A helical minibinder against a nuclear transport factor 2 family protein

The starting design is a 75-residue minibinder that lays its second helix across loops and a short helical stretch of its target, a nuclear transport factor 2 family protein from Hyphomicrobiales. All structures and binding effects described here are predicted by computation, and none has been measured.

Target sequence: MPMFEDQIWRSEERLWLEGPAAYGELLHELCVMVFPAPVGILQGDAIIESLRGVPRWQGVTMTDKLLREPNSDTAMLAYKAEGRRQGSPPYHAYCSSSYVRRGDRWQMTHHQQTPAG

Starting binder sequence: NDDDEEDEEEYERYRAYLEEMFERALEEAKREAAEKGLSGEAVEQAAFIYPQMLNALLAKFRVEIRERRRRRRAQ

Predicted structure:
């Protein structure tokens, strides 16, 4: 497995577990996120502002992982997430994400969650 | 100014509306689980997720308000 794929999957994990500083580091400025109604589409400052004052996931397990590279500067991910936090049942969703390479870094351009029950 | 004050009043009305909507949705989930003899798992997940949805919707509205103010001041 190429080393950059590990970096991309590590970035995906950090975006589940960490807060606004990680988002500022890992998100492309044009990133769009899509969530179920009523939230819908988040973009721009709304993505980071939506994290303020709420807890992050304490753990995440990603299975059924798939990474595709349409070209050397683009990666697309698909996976099933199990998000965990103390005091609540696990959250399950099928997820997709995309990343673009900016120099020696990869930044997220898209993320979508489809709850799986 | 008056336009900025109107935006803040709209925000607070929206916040109140969303809080009521999610509270009612949670109460309906509790009632449905009780009526069907279901475990409380879905209710517990809703109780965790609804505050996050509320915060995301309010964040979208705050960003929109900032953009309205920017446009007004640019003219």
């Amino acid at each position: 497995m190429p080393m950059f794929e590990d970096q991309i999957w590590r970035s995906e994990e950090r975006l589940w577990l960490e807060g606004p500083a990680a988002y500022g580091e890992l998100l492309h400025e044009l990133c769009v996120m899509v969530f179920p109604a009523p939230v819908g589409i988040l973009q721009g400052d709304a993505i980071i502002e939506s994290l303020r004052g709420v807890p992050r996931w304490q753990g995440v397990t990603m299975t059924d992982k798939l990474l595709r590279e349409p070209n050397s500067d683009t990666a697309m991910l698909a996976y099933k997430a199990e998000g965990r936090r103390q005091g609540s049942p696990p959250y399950h969703a099928y997820c997709s994400s995309s990343y673009v390479r900016r120099g020696d870094r990869w930044q997220m351009t898209h993320h979508q969650q489809t709850p799986a029950g | 100014n008056d336009d900025d004050e109107e935006d803040e009043e709209e925000y607070e009305r929206y916040r109140a509306y969303l809080e009521e909507m999610f509270e009612r949705a949670l109460e309906e989930a509790k009632r449905e689980a009780a009526e069907k003899g279901l475990s409380g798992e879905a209710v517990e997940q809703a109780a965790f997720i609804y505050p996050q949805m509320l915060n995301a919707l309010l964040a979208k509205f705050r960003v929109e308000i900032r953009e309205r103010r920017r446009r007004r001041r640019a003219q």

Near the start of that helix, binder Glu41 rests on target Pro89, and binder Phe48 lies against target Trp57 and Arg85. In the middle, binder Met53, Ala56 and Leu57 cover a nonpolar patch formed by target Pro38, Val39 and Leu42, while binder Asn55 and Lys60 hydrogen-bond to the target's backbone. Farther along, binder Arg66 forms salt bridges with target Asp45 and Glu49. Every mutation is made in the binder, and each mutant is built from and compared with the best design so far.

With p.Glu41Gln, predicted affinity is essentially unchanged. The amide rests on target Pro89 just as the carboxylate does, suggesting that this contact does not need a negative charge. The starting design stays in place.

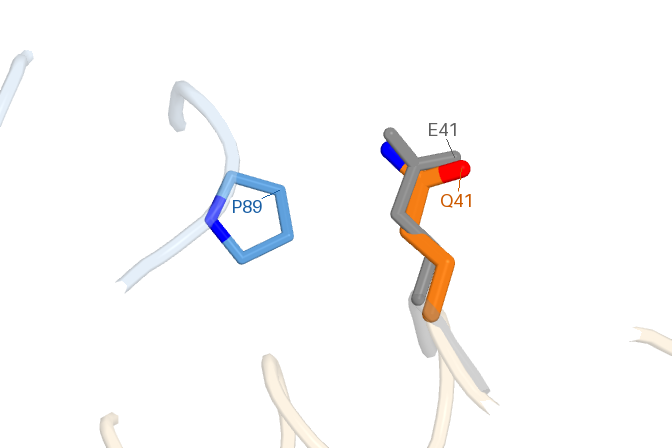
Close-up of p.Glu41Gln beside target Pro89, with the old side chain in gray, the new one in orange and the target in blue. In every panel, a dashed line is a polar contact in that particular model; the text counts only contacts that most of the models share.

Combining p.Glu41Gln, p.Phe48Ile and p.Leu57Glu makes predicted affinity far lower. The binder no longer settles into a reliable pose, so new contacts cannot be read. Since Gln41 is tolerated alone, suspicion falls on removing the ring beside target Trp57 and Arg85, on placing a charge at target Pro38 and Val39, or on both.

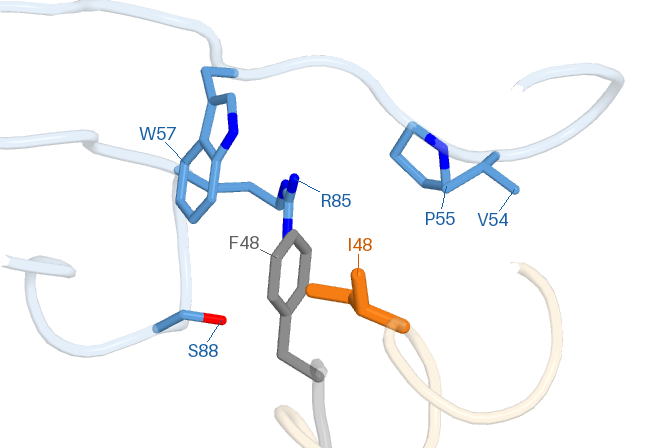
The p.Phe48Ile mutation with target Val54, Pro55, Trp57, Arg85 and Ser88.

Predicted affinity is higher with p.Ile49Leu. Isoleucine makes no lasting contact here, whereas leucine reaches target Trp57 and Tyr91, and binder Gln52 gains a hydrogen bond to the backbone of target Pro55. Leucine branches farther from the main chain and suits helices better, either of which may help. This mutant becomes the best design so far.

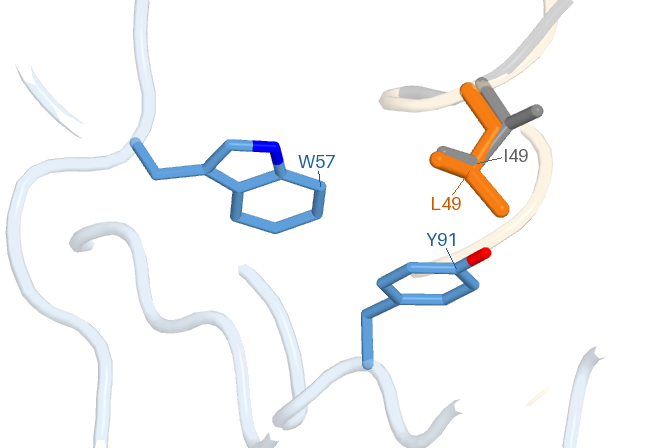
The p.Ile49Leu mutation with target Trp57 and Tyr91.

For p.Glu41Arg, p.Glu44Ser and p.Arg66Asp together, predicted affinity is much lower. Arg41 and Ser44 only graze the target's Pro89 loop, against which both glutamates had rested. Asp66 gives up the salt bridges to target Asp45 and Glu49, and binder Arg62 also loses its link to Glu49. An acid facing acids is a plausible cause, though the mutations are not separated.

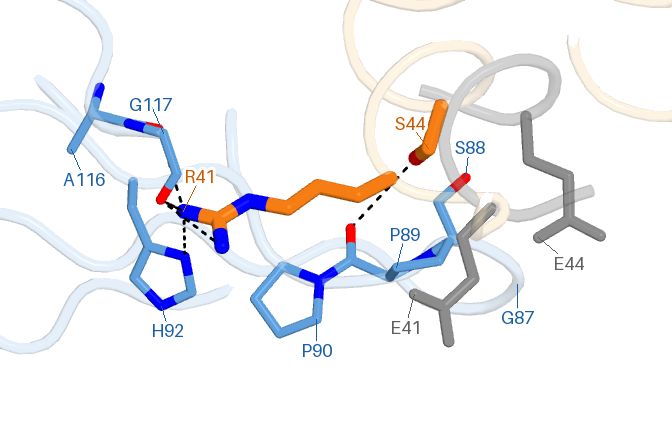
The p.Glu44Ser and p.Glu41Arg mutations near target Gly87, Ser88, Pro89 and Pro90.

The pair p.Pro51Leu and p.Asn55Gln gives far higher predicted affinity. Leu51 sits against target Val54, which proline hardly reached. Gln55 keeps contact with Val54 but lacks the asparagine's hydrogen bonds to the backbone of target Ser50 and Arg52. Binder Phe48 now meets Val54 too, and binder Gln45 meets target Pro89, while the contacts of Leu49 with target Trp57 and of Gln52 with target Pro55 disappear. Better nonpolar cover of Val54 and removal of a proline from the helix may outweigh these losses, but neither mutation can be credited alone. Both are carried forward.

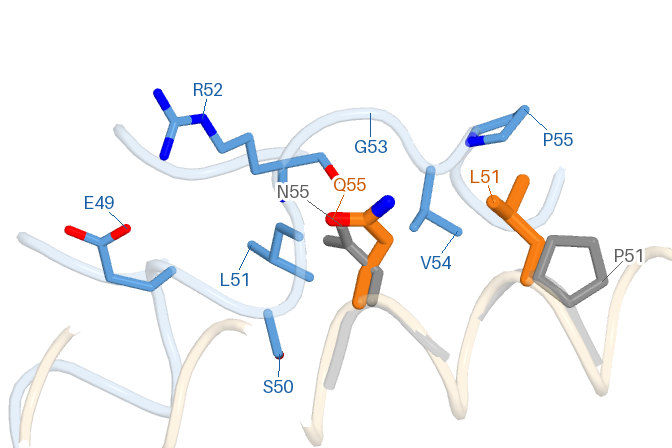
The p.Asn55Gln and p.Pro51Leu mutations beside the target segment from Glu49 to Pro55.

A mutant carrying p.Gln45Asn, p.Phe48Arg and p.Arg62Ala has far lower predicted affinity. The shorter Asn45 still touches the loop but loses glutamine's hydrogen bonds to the backbone of target Pro89 and Pro90. Arg48 trades broad contact with target Val54, Pro55, Trp57 and Arg85 for a hydrogen bond to the backbone of target Gln86, and Ala62 cannot pair with target Glu49. New hydrogen bonds from binder Gln52 and Gln55 apparently do not compensate.

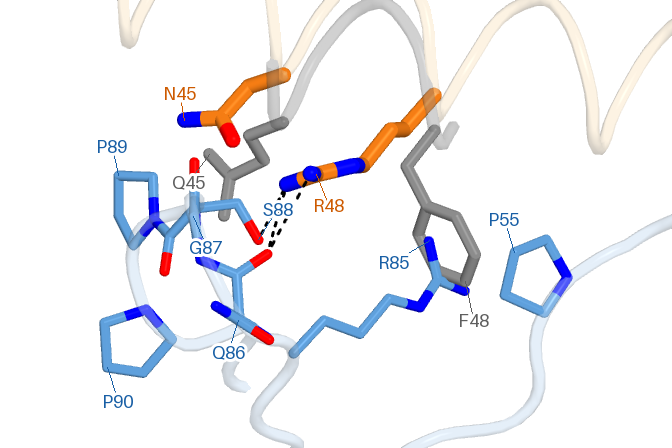
The p.Phe48Arg and p.Gln45Asn mutations with target Pro55 and the stretch from Arg85 to Pro90.

The mutation p.Lys60Ile lowers predicted affinity. Isoleucine preserves the contact with target Leu42 but cannot hydrogen-bond to the backbone of target Val39 and Ile41. Lysine seems to serve twice here, with its carbon chain against the leucine and its amino group at the carbonyls, and it is retained.

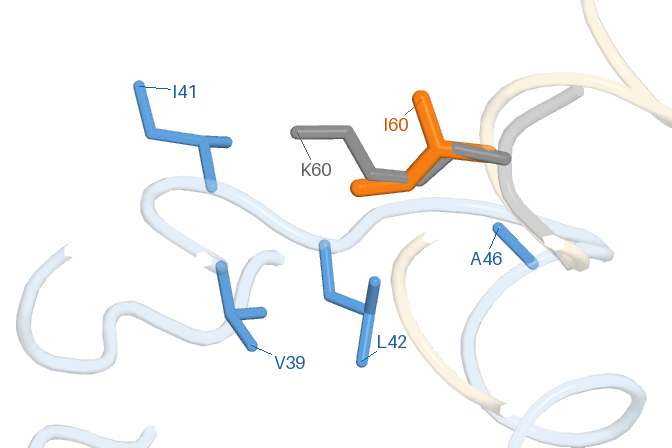
The p.Lys60Ile mutation with target Val39, Ile41, Leu42 and Ala46.

Little happens to predicted affinity with p.Ser39Gly. Neither residue at this binder loop position engages the target. Binder Arg66 loses its salt bridge to target Asp45 without evident cost, and the mutation is not kept.

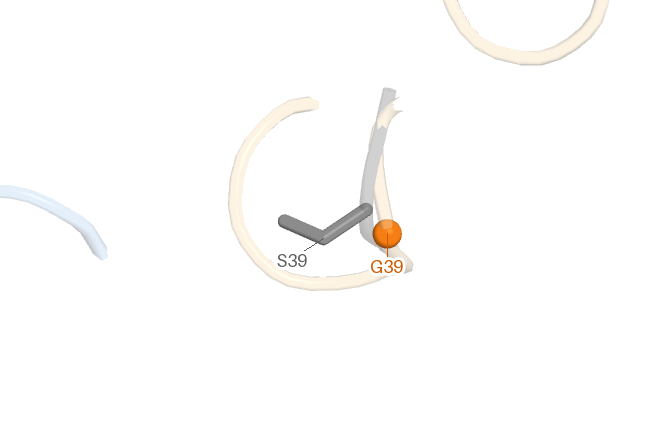
The p.Ser39Gly mutation, with no target residue near enough to be drawn.

When p.Glu41Tyr accompanies p.Gln45Asp, predicted affinity is much lower. Tyr41 touches target Gly87 but leaves Pro89, and binder Phe48 loses target Val54. Asp45 in the binder is shorter than glutamine and has no side-chain donor for the carbonyls of target Pro89 and Pro90. Those hydrogen bonds vanish, as they did with asparagine, though the tyrosine may share the blame.

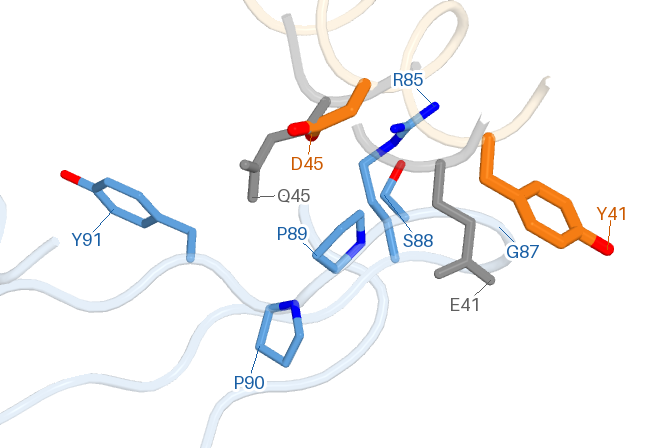
The p.Gln45Asp and p.Glu41Tyr mutations with target Arg85 and the stretch from Gly87 to Tyr91.

Together, p.Gln45Ala, p.Leu51Glu and p.Arg66His yield lower predicted affinity. Ala45 only brushes the target's Pro89 loop, Glu51 falls away from target Val54, and His66 does not replace the arginine's pairing with the target's acids. Binder Leu49 regains contact with target Trp57 and Tyr91, which seems insufficient to offset losses along the helix.

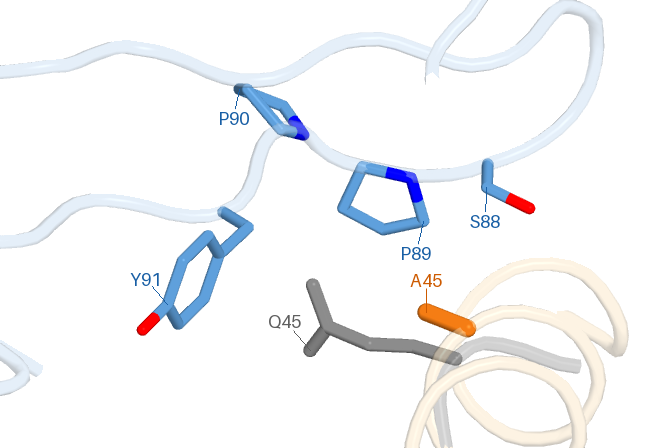
The p.Gln45Ala mutation with target Ser88, Pro89, Pro90 and Tyr91.

Predicted affinity stays about level with p.Glu5Ala. The position lies in the binder's first helix and has no persistent target contact before or after, so the best design so far stands.

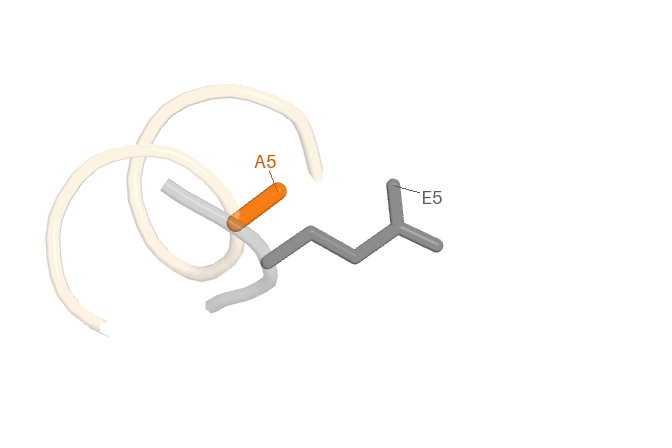
The p.Glu5Ala mutation, with no target residue within drawing range.

With p.Phe48Trp, predicted affinity is lower. Tryptophan keeps target Pro55 and Arg85 and adds a hydrogen bond to target Ser88, but lets go of target Val54 and Trp57. Binder Gln52 picks up contacts with target Val54 and Arg85. The site appears to reward the particular fit of a phenyl ring more than extra aromatic bulk or polar bonds.

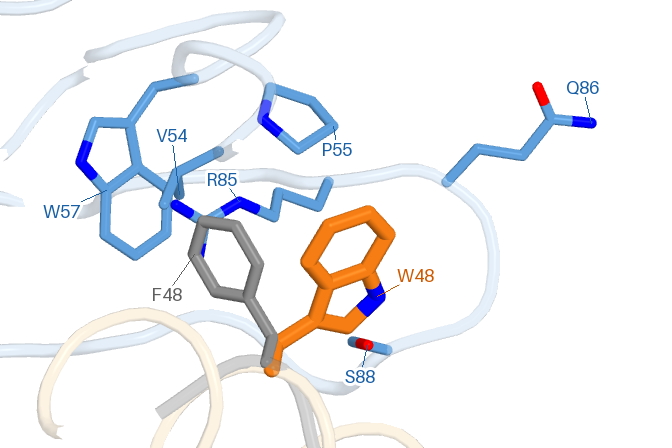
The p.Phe48Trp mutation with target Val54, Pro55, Trp57, Arg85, Gln86 and Ser88.

The combination of p.Asp2Pro, p.Ala42Val and p.Phe61Lys gives higher predicted affinity. Binder positions 2 and 61 stay clear of the target, and Val42 skims target Pro89 as lightly as alanine did. The contacts do not explain the gain, which might arise within the binder itself. All three mutations enter the best design so far.

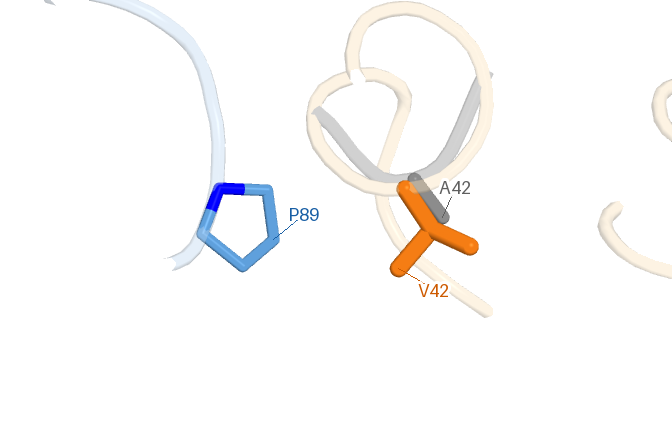
The p.Ala42Val mutation beside target Pro89.

Predicted affinity is lower for p.Glu41Leu. Glutamate lies along target Gly87, Ser88 and Pro89, whereas leucine keeps the glycine and proline but misses the serine. Binder Arg62 gains a hydrogen bond to the backbone of target Glu49. Given that glutamine was tolerated earlier, this loop may prefer a flexible, polar side chain of that length.

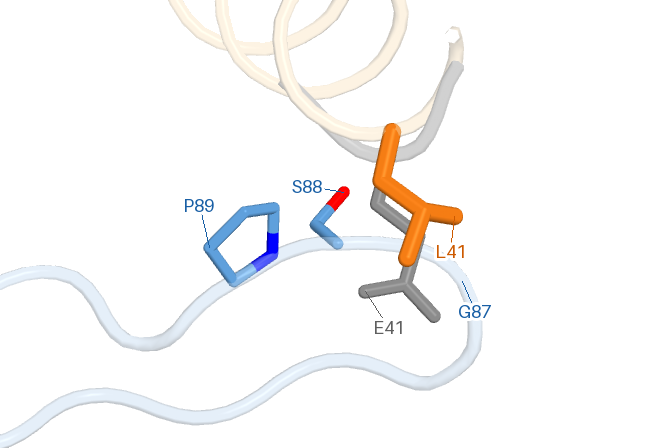
The p.Glu41Leu mutation with target Gly87, Ser88 and Pro89.

On its own, p.Leu57Glu leaves predicted affinity far lower. Leucine covers target Pro38, and with glutamate no dependable pose emerges. Burying a carboxylate against this nonpolar patch would strip away its water without supplying a partner. The same mutation could therefore account for the earlier loss of pose, leaving the effect of p.Phe48Ile unresolved.

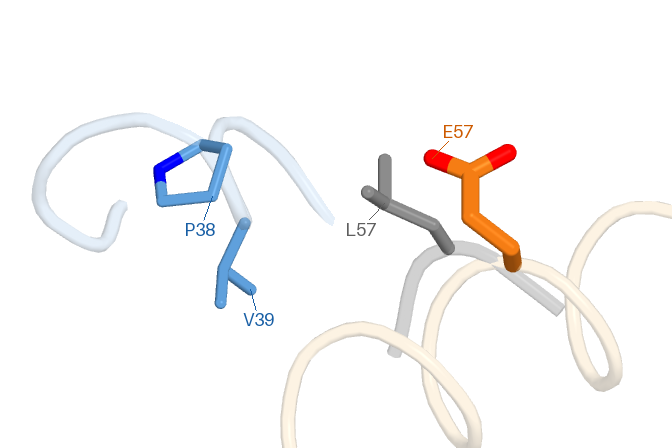
The p.Leu57Glu mutation with target Pro38 and Val39.

The p.Ala56Met mutant shows no clear change in predicted affinity. Methionine keeps alanine's contacts with target Val39 and Leu42 and extends to target Phe35 and Ser50. Binder Leu49 and Leu57 also gain contacts, while binder Met53 loses target Pro38. There seems to be room for a larger side chain but no net reward, and alanine stays.

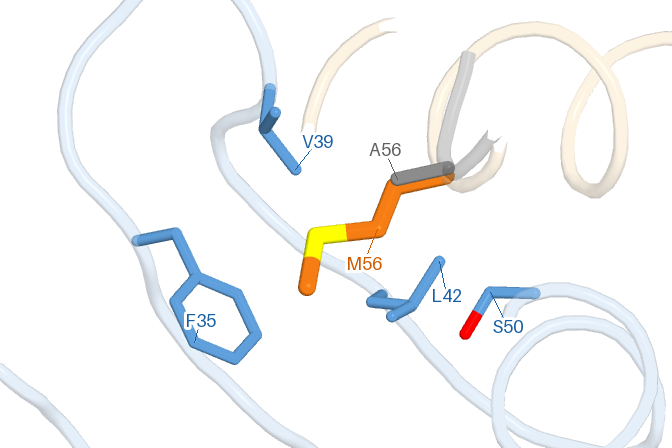
The p.Ala56Met mutation with target Phe35, Val39, Leu42 and Ser50.

With p.Gly40Asp and p.Glu44Asp, predicted affinity is about the same. Position 40 remains out of contact, while Asp44 forms a salt bridge with target Arg85 and a hydrogen bond to target Ser88, where glutamate made only glancing contact. Such bonds may gain little when they compete with water, and the pair is not adopted.

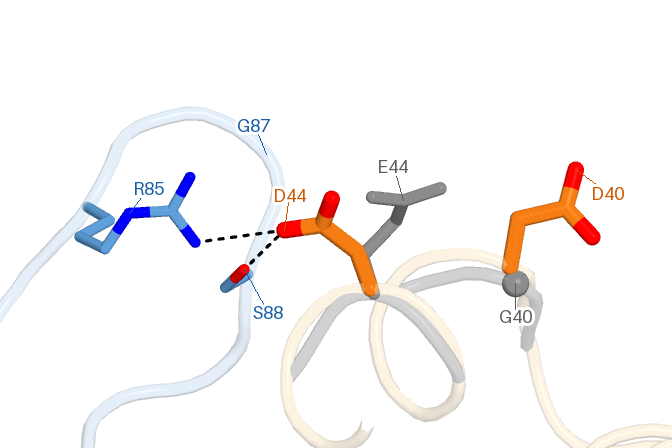
The p.Glu44Asp and p.Gly40Asp mutations with target Arg85, Gly87 and Ser88.

The best design overall carries p.Asp2Pro, p.Ala42Val, p.Ile49Leu, p.Pro51Leu, p.Asn55Gln and p.Phe61Lys. Its predicted affinity is far higher than that of the start, and its interface is modelled with confidence.

Final binder sequence: NPDDEEDEEEYERYRAYLEEMFERALEEAKREAAEKGLSGEVVEQAAFLYLQMLQALLAKKRVEIRERRRRRRAQ

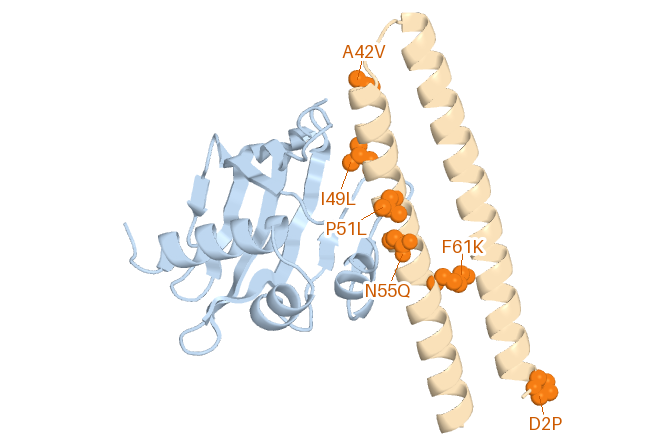
The whole final complex, with the target in pale blue, the binder in pale orange and the side chains that differ from the start as orange spheres.

Against this target, the predictions favor a helix with a nonpolar middle and polar contacts toward either end. Binder Met53, Ala56 and Leu57 cover the patch at target Pro38, Val39 and Leu42, and position 56 also accepts methionine. Binder Phe48 spans target Val54, Pro55, Trp57 and Arg85, with Leu51 and Gln55, favored as a pair, also meeting Val54. Leucine is preferred to isoleucine at binder position 49, although its direct contacts do not persist. Binder Lys60 supplies a long donor for the backbone of target Val39 and Ile41, and position 41 suits glutamate or glutamine. Binder Gln45 reaches the backbone of target Pro89 and Pro90, and binder Arg62 and Arg66 pair with target Glu49, though the case for these residues rests on combined mutants.

The predictions argue most clearly against an acid at binder position 57, and also against tryptophan at 48, leucine at 41 and isoleucine at 60. Less certainly, they disfavor shortening Gln45 or removing the positive charges that face target Glu49. Added contacts alone do not ensure higher predicted affinity.